Computed mutations in a minibinder against a polyketide cyclase

The surface considered here is a mostly greasy stretch of the target's helix, running from P114 through V115, L118, A121 and A122 to L124. After a short break at S125 comes a second helical stretch with a different character, carrying the charged residues R127, E128 and R130. Beside them lie strand residues R4, R55, L58 and Y80 and the loop residues G56, P57 and F81. The target is a polyketide cyclase from Actinomycetes, and the binder is a minibinder of 93 residues.

Target sequence: MGEREYSVWIQAAPNRVWSVYVDPARLPEWQTGRPVVGDLTGPPGSRGSGYTSRRGPLRARTTVVSSDPPRELVTRTEAYFGLAFDVTSVLTERGGGTDLVVRATTHWRPRLAPVGALVEAAILSPREARKELANLKILVEGEESGPSSPGLPLS

Nothing here was measured: a model built each complex, and the effect on binding was predicted by scoring the modelled interface. Each mutant is compared with the current lead, the best design up to that point, and replaces it only if it is predicted to bind better. The first lead is the starting design, which the model does not place reliably on the target, so its contacts cannot be described.

Starting design: SNEQVEETRRRIEALQGDVAELQRAVDAASAANAGDPRKQRIYREIQQMLAIIAFALPIPLADVEDEPDEVAVDDAILEDVDRNLRALRRSLQ

Predicted starting complex, target first:
Amino acid sequence: MGEREYSVWIQAAPNRVWSVYVDPARLPEWQTGRPVVGDLTGPPGSRGSGYTSRRGPLRARTTVVSSDPPRELVTRTEAYFGLAFDVTSVLTERGGGTDLVVRATTHWRPRLAPVGALVEAAILSPREARKELANLKILVEGEESGPSSPGLPLS
Amino acid sequence: SNEQVEETRRRIEALQGDVAELQRAVDAASAANAGDPRKQRIYREIQQMLAIIAFALPIPLADVEDEPDEVAVDDAILEDVDRNLRALRRSLQ
């Protein structure tokens, strides 16, 4: 069982970051694990909404436990063998952009703790988490400056 | 250090080999006990656990090879996995 915290500053308003971050259909655009997302229930980012995700043999269900748009999202992800992840995401306006702070806590049944620790180290590693947040930053900031750039043929 | 990176790589690769060997052993045990539903349930759980470990091990191996200064898997995690694989091996005889 462990707790990990990661953060990124994104040059975009909290509402813009929120709209991308909470949308399950957008996860494959920035998460490195190439998740297959399905079984969407309820509006994205709303309390009680959820989705399933698959990465290799790992299948999981994510549910929004609480939501205070655009400031705070709490999710729970449950996989088989009793693996669970509780994730709290906080968006704070700072310096004309957004600080996104993600705090993840993992839980496992005692007899499965070594498998859970390996999965946590692999999937929720600092390297993977920072890479995913960097990808999110690039995605959101790219949309802020995309086709409206003055040098593009679309003008 | 390069020596620590190489040691971690070797440990992960050894565990990958152990997983592959255990997968073959469980498959053989399952075939030998096809008429025993209780054992079949146990073997299916072991097979699923081994599949998850086999899926997860390449990720930290790639970290060791690509970004050795930021490898998150530590010796304690690898020792726990190794202990679990040894326990599984004993149960299969």
């Amino acid at each position: 069982m462990g707790e990990r915290e990661y953060s990124v500053w994104i040059q975009a308003a909290p509402n813009r970051v929120w709209s991308v971050y909470v949308d399950p259909a957008r996860l494959p655009e920035w998460q490195t694990g190439r998740p297959v997302v399905g079984d969407l229930t309820g509006p994205p980012g709303s309390r009680g909404s959820g989705y399933t995700s698959r990465r290799g043999p790992l299948r999981a269900r994510t549910t929004v436990v609480s939501s205070d748009p655009p400031r705070e999202l709490v999710t729970r992800t449950e996989a088989y063998f009793g693996l669970a992840f509780d994730v709290t995401s906080v968006l704070t306006e700072r310096g004309g952009g957004t600080d996104l702070v993600v705090r993840a806590t993992t839980h496992w049944r005692p007899r499965l703790a070594p498998v859970g620790a390996l999965v946590e180290a692999a999937i929720l590693s600092p390297r993977e988490a920072r890479k995913e947040l960097a990808n999110l930053k690039i995605l959101v900031e790219g949309e802020e400056s995309g086709p409206s750039s003055p040098g593009l043929p679309l003008s | 250090s390069n020596e620590q990176v190489e040691e971690t790589r070797r440990r992960i690769e050894a565990l990958q080999g152990d997983v592959a060997e255990l997968q073959r052993a469980v498959d053989a045990a399952s075939a030998a006990n096809a008429g025993d539903p209780r054992k079949q349930r146990i073997y299916r759980e072991i097979q699923q656990m081994l599949a998850i470990i086999a899926f997860a091990l390449p990720i930290p191996l790639a970290d060791v090879e690509d970004e050795p200064d930021e490898v998150a898997v530590d010796d304690a995690i690898l020792e726990d996995v190794d202990r679990n694989l040894r326990a599984l091996r004993r149960s299969l005889q």

1. The first mutant carries I52A, a swap in the binder's helix 2, and it underperforms the starting design in silico. The starting design stays the current lead. Alanine keeps the position nonpolar but removes most of the side chain. Neither version is placed reliably against the target, so there are no contacts to explain the result.

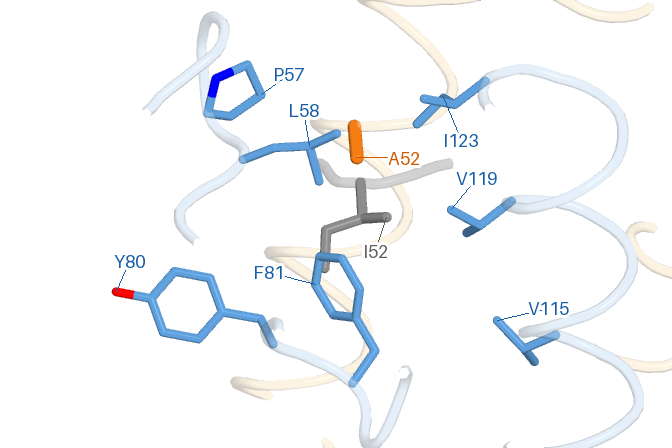
I52A on the binder, with the old side chain in gray, the new one in orange and the target's residues, including L58, Y80, F81 and V115, in blue. The close-ups each come from a single predicted structure, whose polar contacts are dashed; the discussion ignores those that don't recur across predictions.

2. L57E, also in helix 2, is disfavored by the calculation, and the starting design remains the lead. The swap trades a greasy side chain for a negatively charged one. Here too, both versions lack a dependable pose, so how residue 57 meets the target before or after the change is unknown, and the contacts cannot account for the loss.

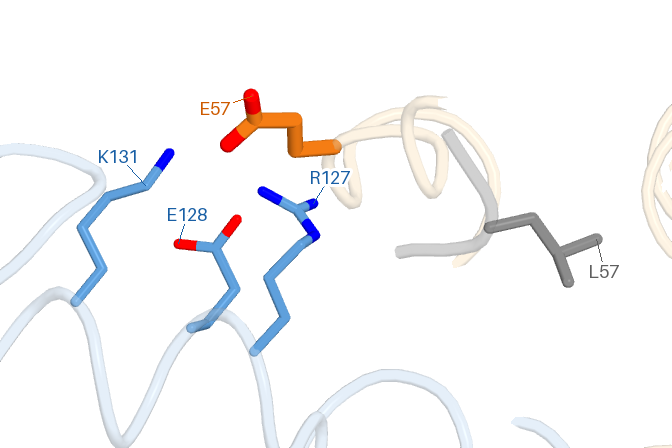
L57E, with the old binder laid onto the new pose and the target's R127, E128 and K131 drawn.

3. N84K, in helix 3, is predicted to improve binding by a large margin over the starting design, and it becomes the current lead. N84 had no reliable contacts to compare. K84 touches the target's P114 and V115 only lightly, at the start of the greasy helix. Lysine is longer than asparagine and positively charged, but so light a touch does not explain so large a gain.

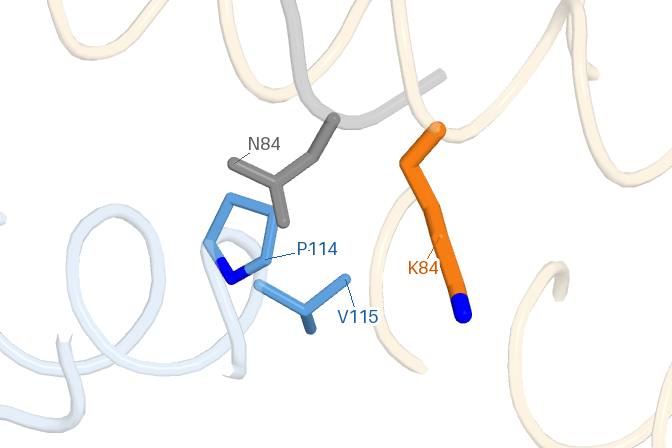
N84K beside the target's P114 and V115.

4. D63L, near the end of helix 2, is predicted to impair binding relative to the lead with K84, which is kept. In that lead, D63 hydrogen-bonds to the target's S125, rests against S125 and P126, and uses its side chain to bond to the backbone of R127. L63 keeps only a nonpolar contact with R127. Leucine's side chain cannot hydrogen-bond, which probably accounts for part of the loss. The surroundings shift as well: binder residue P60 gains contact with the target's A122, while A62 and D66 lose R127 and E67 loses P126.

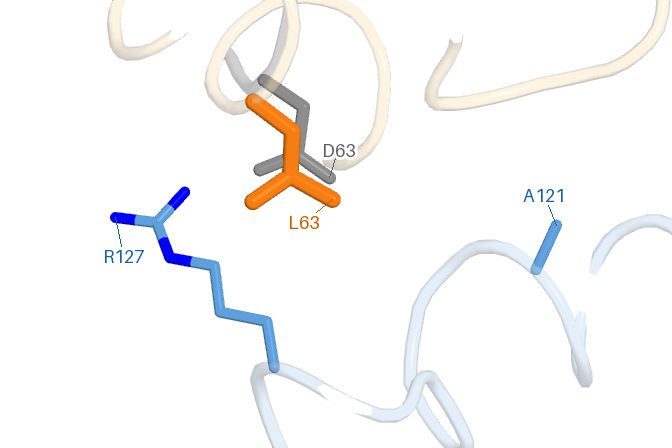
D63L, with the old binder laid onto the new pose and the target's A121 and R127 drawn.

5. P60V, in the same helix, outperforms the lead in silico and replaces it, so V60 now joins K84. P60 only grazes the target's L118 and A122. V60 sits more firmly against both and also reaches A121. All three are nonpolar, so the likely benefit is fuller greasy contact. Elsewhere, the backbone of binder residue E70 gains a hydrogen bond to the target's R4, which may also contribute.

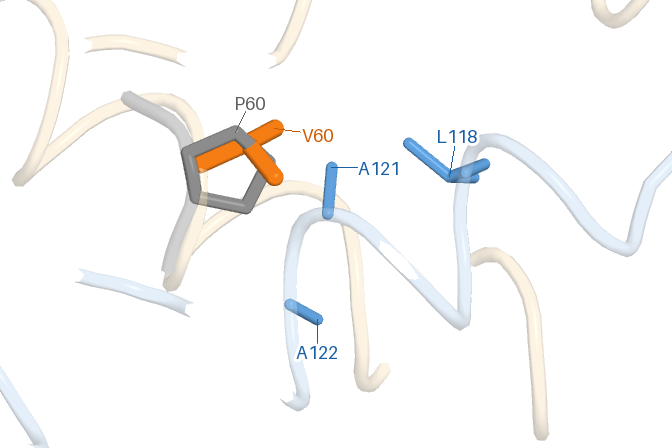
P60V against the target's L118, A121 and A122.

6. I52Y returns to the position of the first mutant, and the calculation sees next to no difference from the lead, which stays as it was. I52 lies against the target's P57, L58, Y80 and F81. Y52 gives up P57 and holds the other three. Tyrosine is bulky and aromatic, so it can plausibly fill much of the same nonpolar space, in keeping with the near-even result.

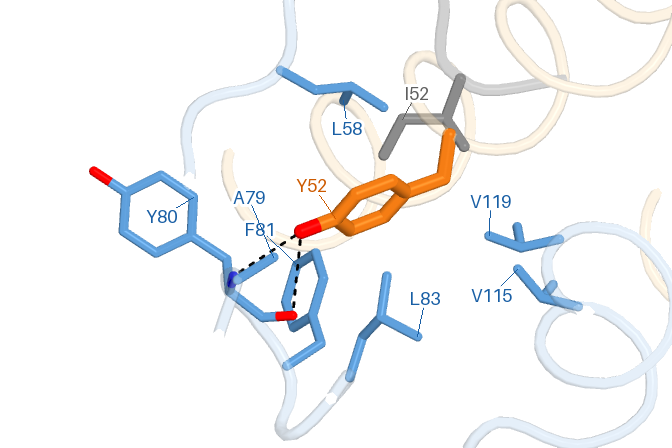
I52Y near the target's L58, Y80, F81 and V115.

7. L57Y underperforms the lead in silico, so L57 is kept. Both the old leucine and the new tyrosine touch the target's L118, and the contacts at this position therefore do not explain the drop. One possibility is that tyrosine's polar hydroxyl is less welcome than a purely greasy side chain. Binder residue A72 also loses its contact with the target's A121.

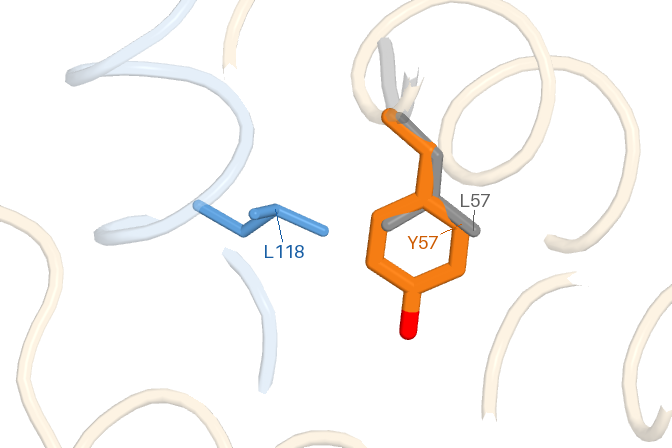
L57Y beside the target's L118.

8. A72I, in the loop between helices 2 and 3, is favored by the calculation and becomes the current lead, alongside V60 and K84. A72 meets only the target's A121. I72 keeps that contact and adds L124 and R4. Isoleucine is larger and greasier than alanine, so the gain probably comes from covering more of the nonpolar surface around A121 and L124.

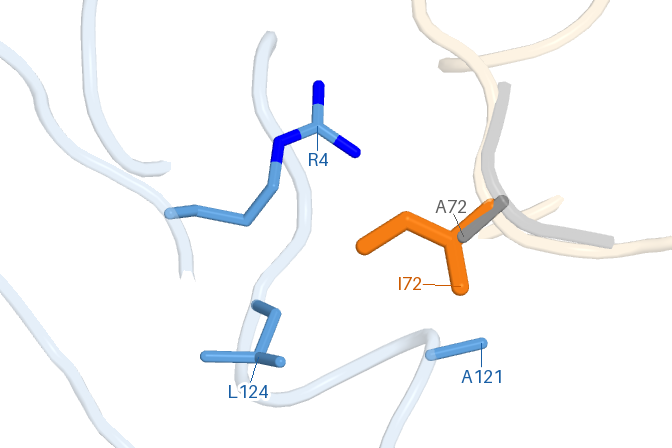
A72I with the target's R4, A121 and L124.

9. I59R, in helix 2, is predicted to impair binding severely, and the lead does not change. I59 lies against the target's A122. R59 still touches A122, bonds to its backbone through the side chain, and adds a salt bridge with E128. On paper that is more contact, not less, so the contact list does not explain the result. A plausible cost is placing a charged side chain where a greasy one had been.

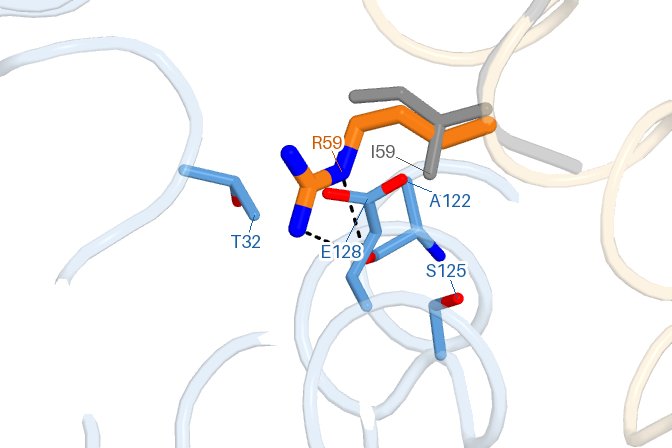
I59R near the target's T32, A122, S125 and E128.

10. I53F, again in helix 2, is disfavored by the calculation, and I53 stays in the lead. Isoleucine and phenylalanine both rest against the target's V115 and L118, and neighboring binder residue I52 even gains contact with V115. The contacts give no reason for the loss. Phenylalanine is larger and may fit less easily here, though that is only a guess.

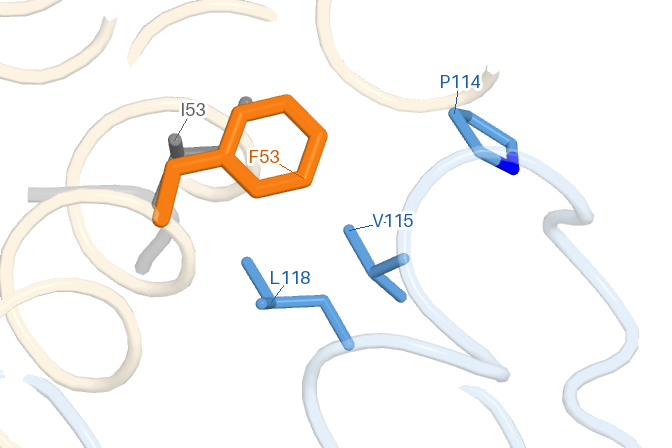
I53F against the target's P114, V115 and L118.

11. E67Y, at the start of the loop after helix 2, performs about as well in silico as the lead, which is therefore retained. E67 touches the target's P126 and R127 and forms a salt bridge with R130. Y67 loses that charge pairing but lies against all three residues. The broad aromatic contact may roughly offset the lost salt bridge. Binder residue E70 also gives up its contact with P126.

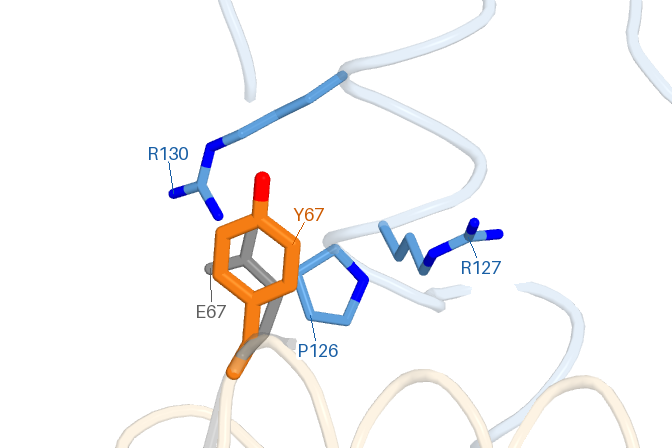
E67Y with the target's P126, R127 and R130.

12. D63Y puts a different side chain at the position tried earlier with leucine. It falls far below the lead in the prediction, and D63 is kept. The aspartate's hydrogen bonds to the target's S125 and to the backbone of R127 disappear. Y63 instead contacts R127 and E128 and bonds to E128. Tyrosine can hydrogen-bond, but it seems unable to replace the pair of bonds made by the smaller, charged aspartate. Contacts loosen nearby too: binder residue V60 loses L118, and A62 and D66 lose R127, while V81 gains P114.

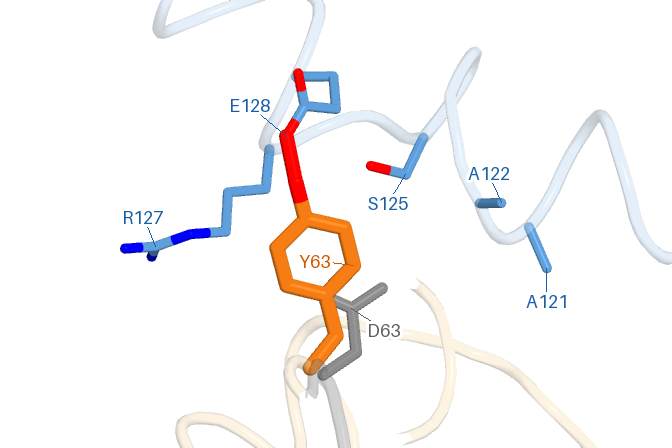
D63Y, with the old binder laid onto the new pose and the target's A121, A122, S125, R127 and E128 drawn.

13. F55Q, in helix 2, comes out level with the lead in the calculation, so the lead is unchanged. F55 spreads over the target's R55, G56, P57 and L58, whereas Q55 keeps only L58. Losing three contacts and an aromatic ring might be expected to cost something, yet almost no cost is predicted. The contacts do not explain why; this edge of the interface may simply carry little weight.

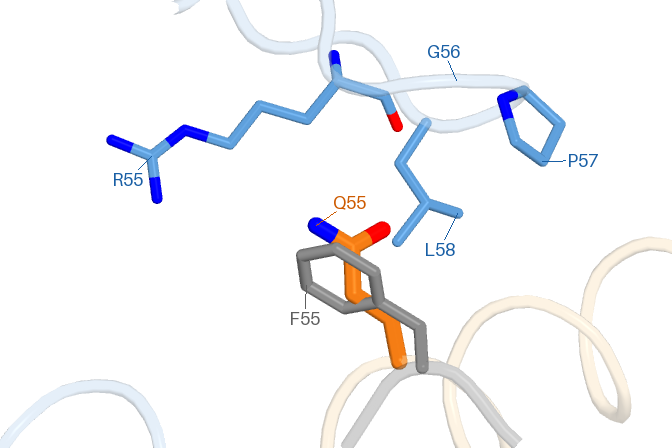
F55Q near the target's R55, G56, P57 and L58.

14. D66G, at the end of helix 2, is predicted to weaken binding, and the lead keeps its aspartate. D66 touches the target's R127 and forms a salt bridge with it. G66 has no side chain and makes no lasting contact with the target. Loss of the opposite-charge pairing is the likely reason for the drop.

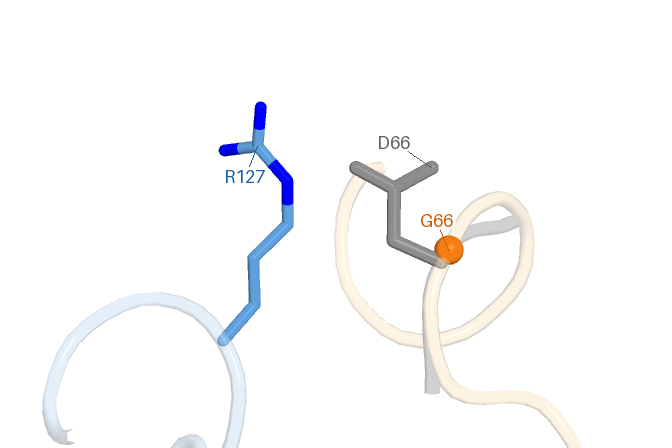
D66G beside the target's R127.

15. D66R changes the same position to a positively charged residue and underperforms the lead by a wide margin in silico, so the lead stands. The salt bridge with the target's R127 gives way to two positive charges close together, although R66 still touches R127. Repulsion between them is the probable cause. Binder residue D63 also loses its bond to the R127 backbone, which may add to the damage.

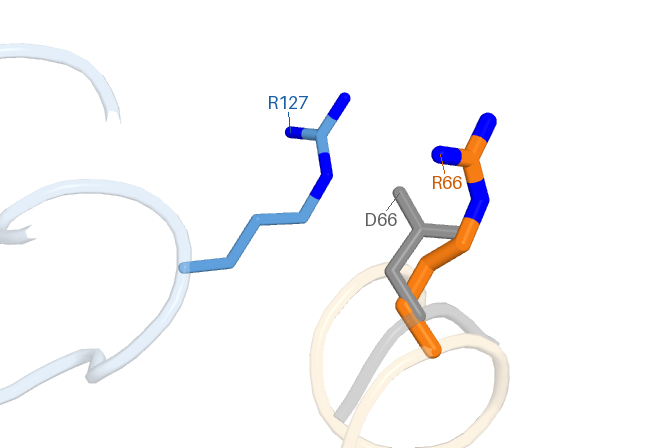
D66R beside the target's R127.

The overall best is the mutant that combines N84K, P60V and A72I, and it is predicted to bind far better than the starting design.

Final design: SNEQVEETRRRIEALQGDVAELQRAVDAASAANAGDPRKQRIYREIQQMLAIIAFALPIVLADVEDEPDEVIVDDAILEDVDRKLRALRRSLQ

The model places this design with confidence. Helix 2 supplies most of the contacts, and the loop and helix 3 complete them. Whether it binds in reality is unknown.

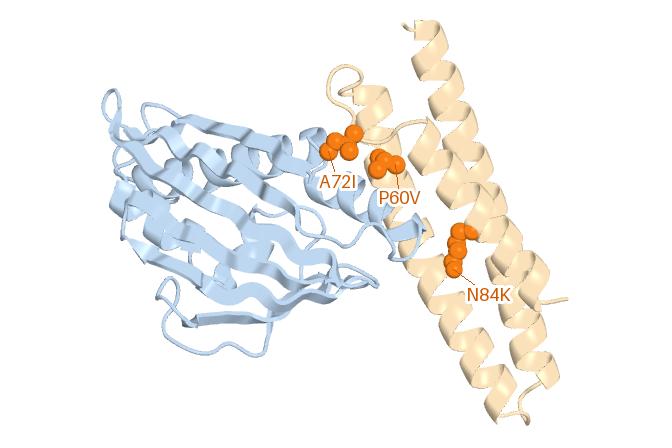
The whole final complex, with the target in pale blue, the binder in pale orange and the side chains that differ from the starting design as orange spheres.

What this target wants from a binder, as far as these predictions go, is a greasy face along one part of its helix and well-placed negative charge beside the next. Around the target's L118, A121, A122 and L124, the predictions favor nonpolar side chains: valine at binder position 60, isoleucine at 59 and 72, and leucine at 57. Arginine at 59 is strongly disfavored despite its new salt bridge, and both glutamate and tyrosine at 57 lose ground. At 53, isoleucine is preferred to phenylalanine, so greasiness alone does not guarantee a good result.

Around the target's S125 and R127, the predictions favor aspartate at binder positions 63 and 66. Neither leucine nor tyrosine replaces D63. At 66, removing the side chain hurts, and reversing its charge hurts more, so positive charge facing R127 is best avoided.

Other positions are more forgiving. Tyrosine does about as well as glutamate at 67, and glutamine about as well as phenylalanine at 55. Position 52 accepts isoleucine or tyrosine, while alanine is disfavored there, though that test was made before the binder had a reliable pose. Lysine at 84 brings a large predicted gain, but its light contacts leave the reason open.